# An antibody against an ArnR1-like winged helix-turn-helix domain

The surface covered by the antibody ran from a helix carrying both acidic and basic side chains, across strands rich in glutamate and phenylalanine, to a pair of lysines on another helix. It belonged to an ArnR1-like winged helix-turn-helix domain-containing protein from candidate division MSBL1, of which the sequence here may be a single domain. All structures and binding outcomes were computed, with no laboratory measurement behind them.

Target sequence: MARSRCEIVSDILETVKNENDCKKTTIIRLANLDWDMASKYLNDLDKDGFLESFEDESKGNEVFELSKKGKLLLKSLKKIRKICTIL

Starting antibody Fv: VH: EVQLVESGAEVKKPGASVKVSCKASGYNITYRKTTWVRQAPGQGLEWMGWIKASLGRTNYAQRLQGRVTMTTDTSTSTAYMELRSLRSDDTAVYYCARLNPDRQHNITPSFDPWGQGTLVTVSS VL: DIQMTQSPSSLSASVGDRVTITCRASQSVYNFYNWYQQKPGKAPKLLISAAIDHLSGVPSRFSGSGSGTDFTLTISSLQPDDFATYYCQQSFNGPFTFGQGTKLEIK

Modelled complex:
Amino acid sequence: MARSRCEIVSDILETVKNENDCKKTTIIRLANLDWDMASKYLNDLDKDGFLESFEDESKGNEVFELSKKGKLLLKSLKKIRKICTIL
Amino acid sequence: EVQLVESGAEVKKPGASVKVSCKASGYNITYRKTTWVRQAPGQGLEWMGWIKASLGRTNYAQRLQGRVTMTTDTSTSTAYMELRSLRSDDTAVYYCARLNPDRQHNITPSFDPWGQGTLVTVSS
Amino acid sequence: DIQMTQSPSSLSASVGDRVTITCRASQSVYNFYNWYQQKPGKAPKLLISAAIDHLSGVPSRFSGSGSGTDFTLTISSLQPDDFATYYCQQSFNGPFTFGQGTKLEIK
């Protein structure tokens, strides 16, 4: 069964939380996305302020971090997932 | 050290367009949202939208959809806001501001610094 | 859109007075709020961000408090330089809306 949108977002946020210097390619690999899906989800999450990005020290690549709002969303999604498992 | 400098005041006729520039120094404009806020004479602050060059994304206030275009020239570190089909109620000072993200410093998103403002007068 | 309602819209006070300006959001914005000071003919200036105890270059007489839907800006001892208009802003969800402003006049 395909992952829901909430499950995909949770996997992305968890990846960004857990990975140092988290790049788009890291998110694609670890959250099991393709390039087009990752682009769409990352744009939406940055638009709403759940992720923040900056240039890494080498000035080569965009790197992602969870915002405070993103941490709140991840916490809520984990609660929802736990409830759905009970049901 | 971080500074935003806007283009000069403009006088326009109804139906025309205006394009305000905002030159950034002291940071990499590519990876920050540049936000536009306007203020009609004697009125409060109205959020217009933002652009982030690194994602190729814009987000416009719904009231302005279809009339506003925000762009960035990263080679000159300059953001632009174009407002089309001007009306007399578009007379305002137009500010650009950097949106500071919520990062590991527990900073909520905030606008700092601001440009000095660009007065656009639309004479009826 | 999240509405931000400021109170009062204007007030007059004397040097040395304690001044409180309030702001209410139409839904919870948690601690995602800011206060800006704007002097006539000038751009707004970030005065208070809820996540920062103290902003560099902001006098200690300015303080912000609150979370959720209700927030206050307090000036503990009003100074002549504090003549300005003050705006609250939520930064939880776009559009990042402002309160309508509070004009503070010094008697």

The prefixes H: and L: mark the antibody's heavy and light chains, and residues without a prefix are the target's. Numbering is sequential along each chain and follows no antibody scheme. Each design was made from, and compared with, the working design, meaning the best one up to that point.

## Around Lys47, Lys68 and Lys69

The first design combined H:p.Asn59Arg with L:p.Phe32Glu and was predicted to bind more weakly. H:Asn59 had grazed Lys47, while L:Phe32 had rested against Lys68 and Lys69. No reliable pose emerged, so the new contacts were unknown. Arginine may have been repelled by Lys47, or glutamate, despite its complementary charge, may have been a poor substitute for a ring lying along the lysines. The starting antibody remained the working design.

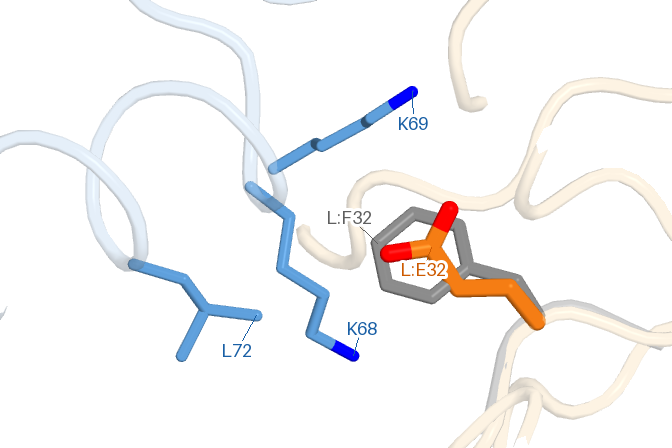
L:p.Phe32Glu overlaid on the earlier pose near Lys68, Lys69 and Leu72, with the old side chain gray, the new one orange and the target's residues blue. Dashes in these pictures mark polar contacts in a single prediction; the text follows the consensus of the predictions, so the two can differ.

With H:p.Asp102Asn alone, the antibody was predicted to bind more weakly, and the mutation was dropped. In CDR-H3, H:Asp102 had sat against Ser67 and Lys68 and hydrogen-bonded to the Lys68 backbone. The variant could not be placed with confidence. Since asparagine keeps the size of aspartate but loses its charge, a carboxylate probably mattered here, where a helix began with exposed backbone amides and two lysines.

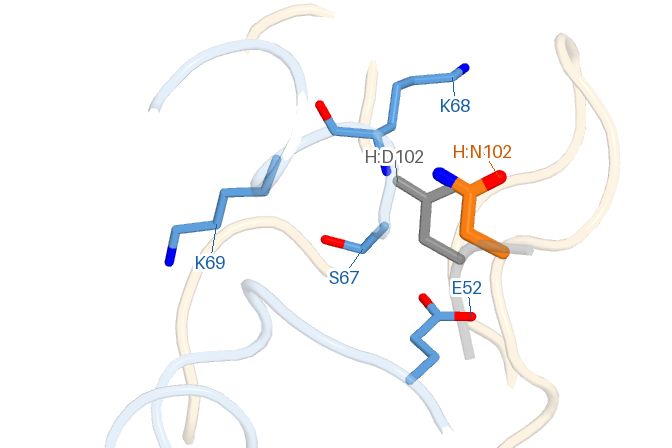
H:p.Asp102Asn beside Glu52, Ser67, Lys68 and Lys69.

## CDR-H2 and the helix carrying Asp46

The design with H:p.Arg57Asn was predicted to bind far more tightly and became the working design. The arginine had leaned on Asn43 and formed a salt bridge with Asp44, but it had also held a positive charge close to Lys47. Asparagine stayed against Asn43 and made hydrogen bonds to that residue's backbone and to Asp46. Elsewhere, H:Arg32 gained a hydrogen bond to the Ser53 backbone. Relief from repulsion and a closer polar fit apparently outweighed the lost salt bridge.

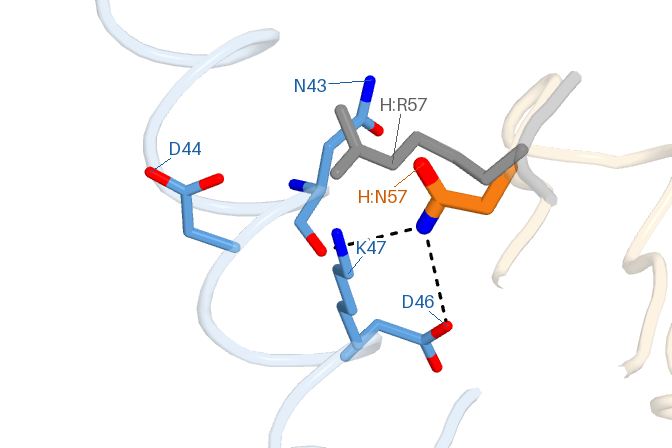
H:p.Arg57Asn with Asn43, Asp44, Asp46 and Lys47.

Pairing H:p.Arg32Tyr with H:p.Lys52Pro gave a design predicted to bind much more weakly, and neither was kept. Besides its bond to Ser53, H:Arg32 had lain against Phe54. H:Lys52 had packed on Asp46, formed a salt bridge with it and hydrogen-bonded to Ser53, linking helix and strand. The new pose was uncertain. Proline could supply neither charge nor hydrogen-bond donor and might have distorted the loop, though its effect was not separated from the tyrosine's.

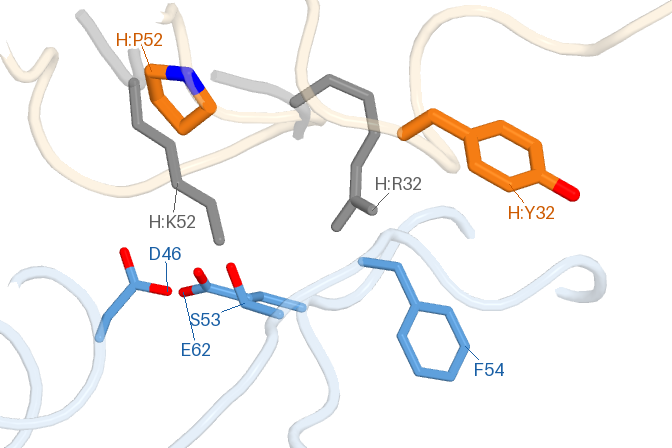
H:p.Lys52Pro and H:p.Arg32Tyr near Asp46, Ser53, Phe54 and Glu62.

## CDR-H1, CDR-H3 and the strand surface

Next came H:p.Asn28Phe with H:p.Asp102Phe, a design predicted to bind far more weakly and set aside. H:Asn28 had hydrogen-bonded to Glu55. In the working design, H:Asp102 bonded to the backbone of both Lys68 and Lys69, and through its own backbone to Glu52. No dependable pose was found, but phenylalanine side chains cannot form such hydrogen bonds, so either mutation could have left polar groups without partners.

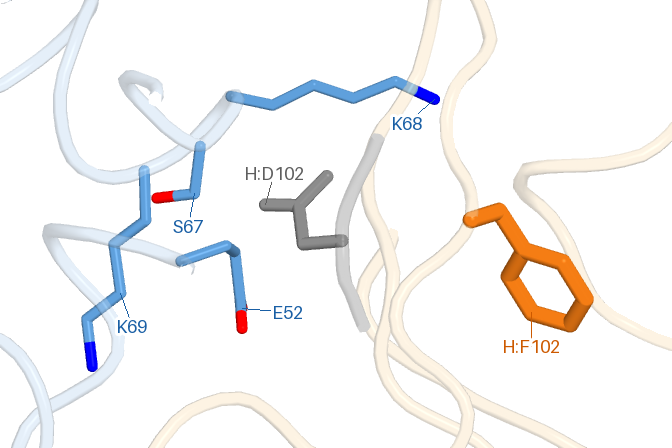
H:p.Asp102Phe overlaid on the earlier pose beside Glu52, Ser67, Lys68 and Lys69.

The combination of H:p.Tyr31Trp and H:p.Leu55Asn was predicted to bind much more weakly and was discarded. H:Tyr31 had covered Phe54, Glu55 and Glu62, and H:Leu55 had fitted against Asp46, Glu62 and Phe64. The variant's placement was unresolved. Tryptophan may have been too bulky for the tyrosine's site, while asparagine offered less nonpolar surface to Phe64.

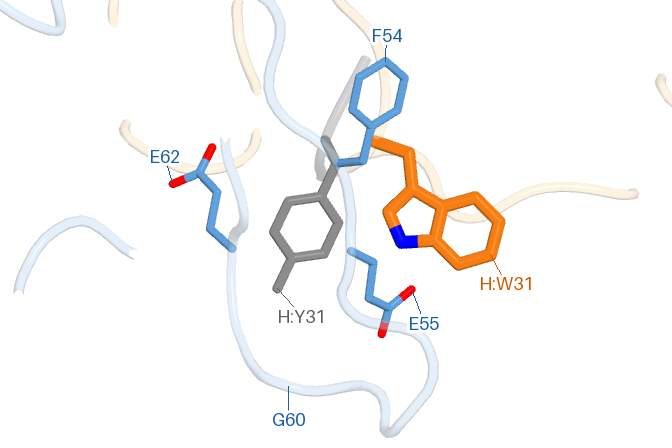
H:p.Tyr31Trp overlaid on the earlier pose near Phe54, Glu55, Gly60 and Glu62.

When H:p.Arg32Tyr was combined with H:p.Arg103Phe, the design was predicted to bind more weakly, leaving the working design unchanged. H:Tyr32 packed on Phe54 and Glu55, exchanging the hydrogen bond to the Ser53 backbone for one to the Glu55 backbone. H:Phe103 still met Phe54 but lost the arginine's salt bridge with Glu65.

Neighbouring contacts shifted too. H:Tyr31 left Phe54 and reached Asn61, H:Asn28 now bonded to Glu55 through its backbone, H:Lys52 stopped packing on Asp46, and H:Leu55 reached Leu42. The added rings seemingly did not repay the lost charge pairing and the rearrangement. This smaller setback with the same H:Tyr32 also cast suspicion on the proline in its earlier pairing.

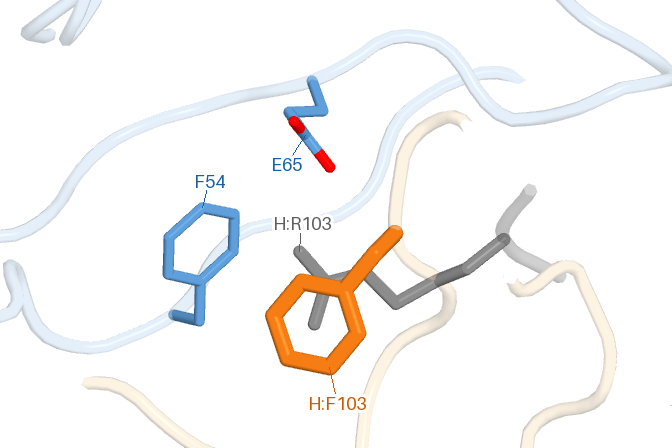
H:p.Arg103Phe beside Phe54 and Glu65.

A design carrying H:p.Tyr31Trp and H:p.Lys33Glu was predicted to bind far more weakly and was not retained. H:Lys33 had formed a salt bridge with Asp46 and a hydrogen bond to its backbone. Although no trustworthy pose was obtained, glutamate there would have set acid against acid. The tryptophan again replaced the tyrosine lying across Phe54, Glu55 and Glu62, so either change could have contributed.

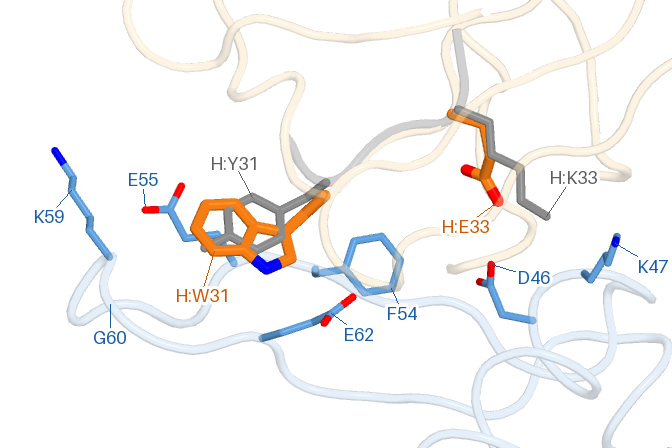
H:p.Tyr31Trp and H:p.Lys33Glu among Asp46, Lys47, Phe54, Glu55, Glu62 and nearby residues.

With H:p.Asn28Tyr and H:p.Asp102Trp together, the antibody was predicted to bind much more weakly, and both were dropped. The original side chains had hydrogen-bonded to Glu55 and to the Lys68 and Lys69 backbone, respectively; where the replacements sat remained unclear. These rings could donate hydrogen bonds, but neither reproduced the reach of a short polar side chain. Every replacement of H:Asp102 had removed its charge, consistent with a preference for a small acid.

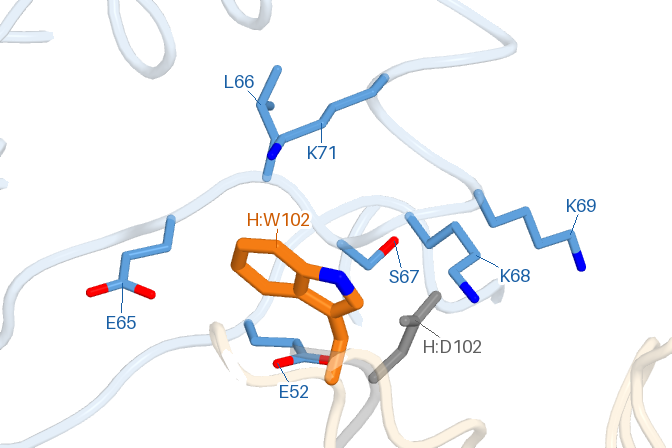
H:p.Asp102Trp near Glu52, Glu65, Ser67, Lys68 and Lys69.

## Where the helix meets the strands

The mutations H:p.Lys52Ser and H:p.Asn59Asp produced a design predicted to bind far more weakly, which was rejected and had no well-defined pose. H:Asn59 had rested on Lys47, a plausible partner for aspartate. Serine, however, was uncharged and probably too short to span Asp46 and Ser53 as H:Lys52 had done.

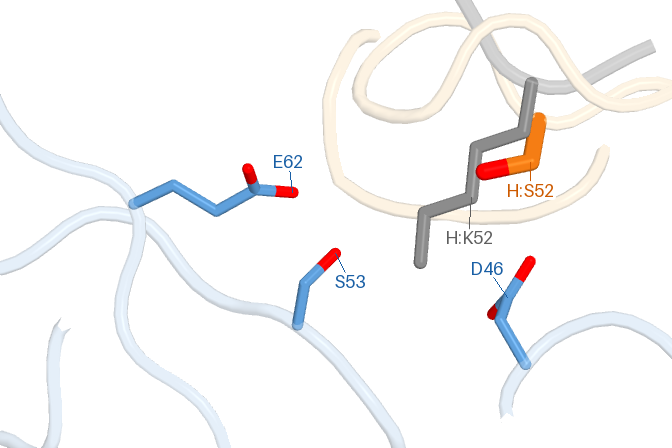
H:p.Lys52Ser with Asp46, Ser53 and Glu62.

The design joining H:p.Arg32Gln to H:p.Asn59Asp was predicted to bind about as tightly as the working design, which stayed in place. Glutamine preserved the hydrogen bond to the Ser53 backbone but no longer packed on Phe54. H:Asp59 lay against Lys47 without forming a salt bridge, and L:Phe32 gained contact with Leu72. Unless the two mutations offset each other, both were tolerated, pointing to the loss of H:Lys52 as the main problem in the preceding design.

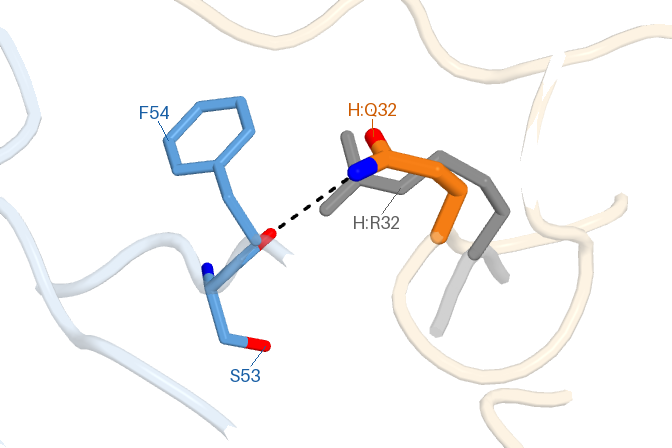
H:p.Arg32Gln beside Ser53 and Phe54.

Introducing H:p.Tyr31Leu with H:p.Pro101Gly gave a design predicted to bind much more weakly, so neither was carried forward. Both original rings had touched Phe54, with the tyrosine also covering Glu55 and Glu62 and the proline meeting Glu52. The variant did not settle into a credible pose. Leucine may have covered the strands less well, and glycine may have removed packing while loosening CDR-H3.

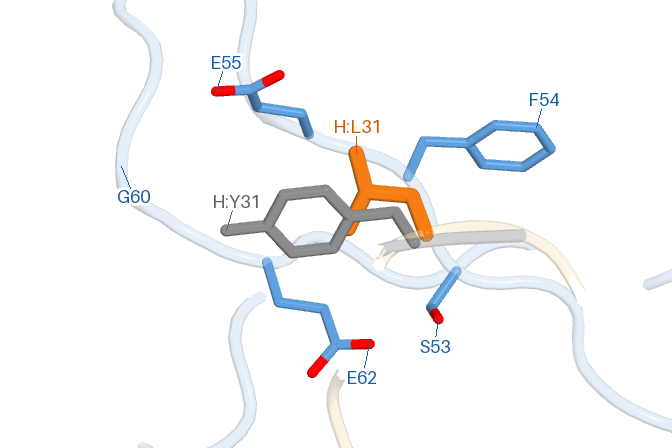
H:p.Tyr31Leu overlaid on the earlier pose near Ser53, Phe54, Glu55, Gly60 and Glu62.

## The edges of the interface

On its own, L:p.Gly94Tyr was predicted to make the antibody bind far more weakly and was not adopted. L:Gly94 had no persistent target contact, and the variant's pose was unreliable, so contacts did not explain the result. Glycine may have allowed a CDR-L3 shape that held its neighbours L:Phe92 and L:Asn93 against Lys69.

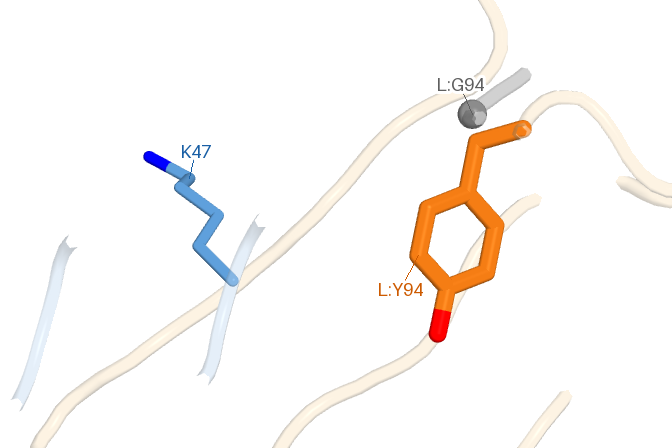
L:p.Gly94Tyr near Lys47.

The design with H:p.Ile107Ser and L:p.His54Leu was predicted to bind more tightly and became the working design. H:Ile107 had only brushed Lys68, whereas H:Ser107 hydrogen-bonded to it through the antibody's backbone. The smaller side chain may have let the loop approach. Light-chain position 54 had no lasting target contact before or after, but an indirect effect remained possible, and neither mutation could be credited alone.

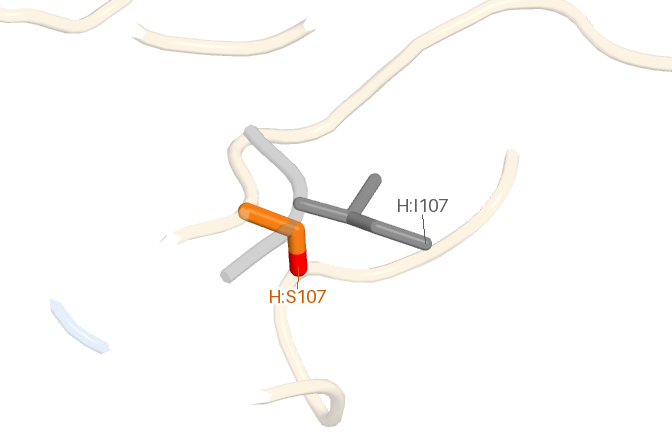
H:p.Ile107Ser, with no target residue close enough to be drawn.

L:p.Gly94Tyr was then made in this working design, which as a result was predicted to bind much more weakly; the glycine was kept. This time the tyrosine could be placed, but it only skimmed Lys47 and Gly49, where glycine had made no regular contact. Such slight contact did not account for the loss, again suggesting an effect on loop shape or available space.

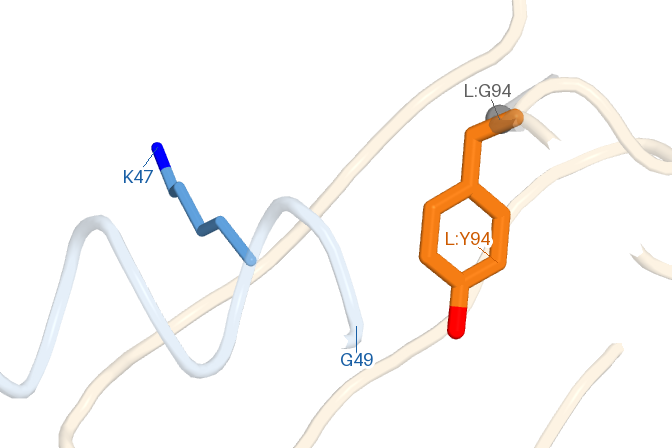
L:p.Gly94Tyr beside Lys47 and Gly49.

## The whole interface

The best design overall carried H:p.Arg57Asn, H:p.Ile107Ser and L:p.His54Leu. It was predicted to bind far more tightly than the starting antibody, with moderate confidence in the modelled interface. In this model, H:Asn57 kept its contacts with Asn43 but no longer showed the bond to Asp46, and H:Asp102 lay near the like-charged Glu52.

Final antibody Fv: VH: EVQLVESGAEVKKPGASVKVSCKASGYNITYRKTTWVRQAPGQGLEWMGWIKASLGNTNYAQRLQGRVTMTTDTSTSTAYMELRSLRSDDTAVYYCARLNPDRQHNSTPSFDPWGQGTLVTVSS VL: DIQMTQSPSSLSASVGDRVTITCRASQSVYNFYNWYQQKPGKAPKLLISAAIDLLSGVPSRFSGSGSGTDFTLTISSLQPDDFATYYCQQSFNGPFTFGQGTKLEIK

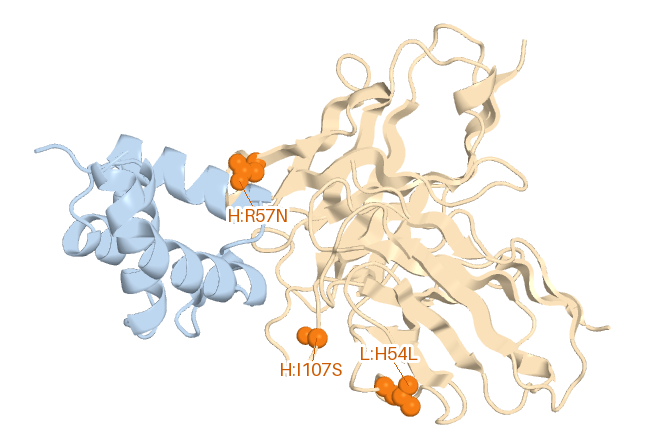
The whole final complex, with the target pale blue, the antibody pale orange and the side chains that differ from the start shown as orange spheres.

Along the Asp46 helix, the predictions favored lysines at H:33 and H:52 to pair with that acid, and a short, neutral amide at H:57 against Asn43. Across the strands, they favored keeping H:Tyr31, H:Pro101 and H:Arg103 around Phe54, with the arginine also reaching Glu65, H:Leu55 against Phe64, and H:Asn28 bonding to Glu55. A donor to the Ser53 backbone, either arginine or glutamine, appeared to suit H:32. Much of this support came from paired mutations and was less certain for any one position.

At Lys68 and Lys69, the predictions favored aspartate at H:102, a ring at L:32 and glycine at L:94, along with serine at H:107 when accompanied by leucine at L:54. They argued against positive charge near Lys47, an acid facing Asp46, and bulky aromatics in place of short hydrogen-bonding side chains or the CDR-L3 glycine.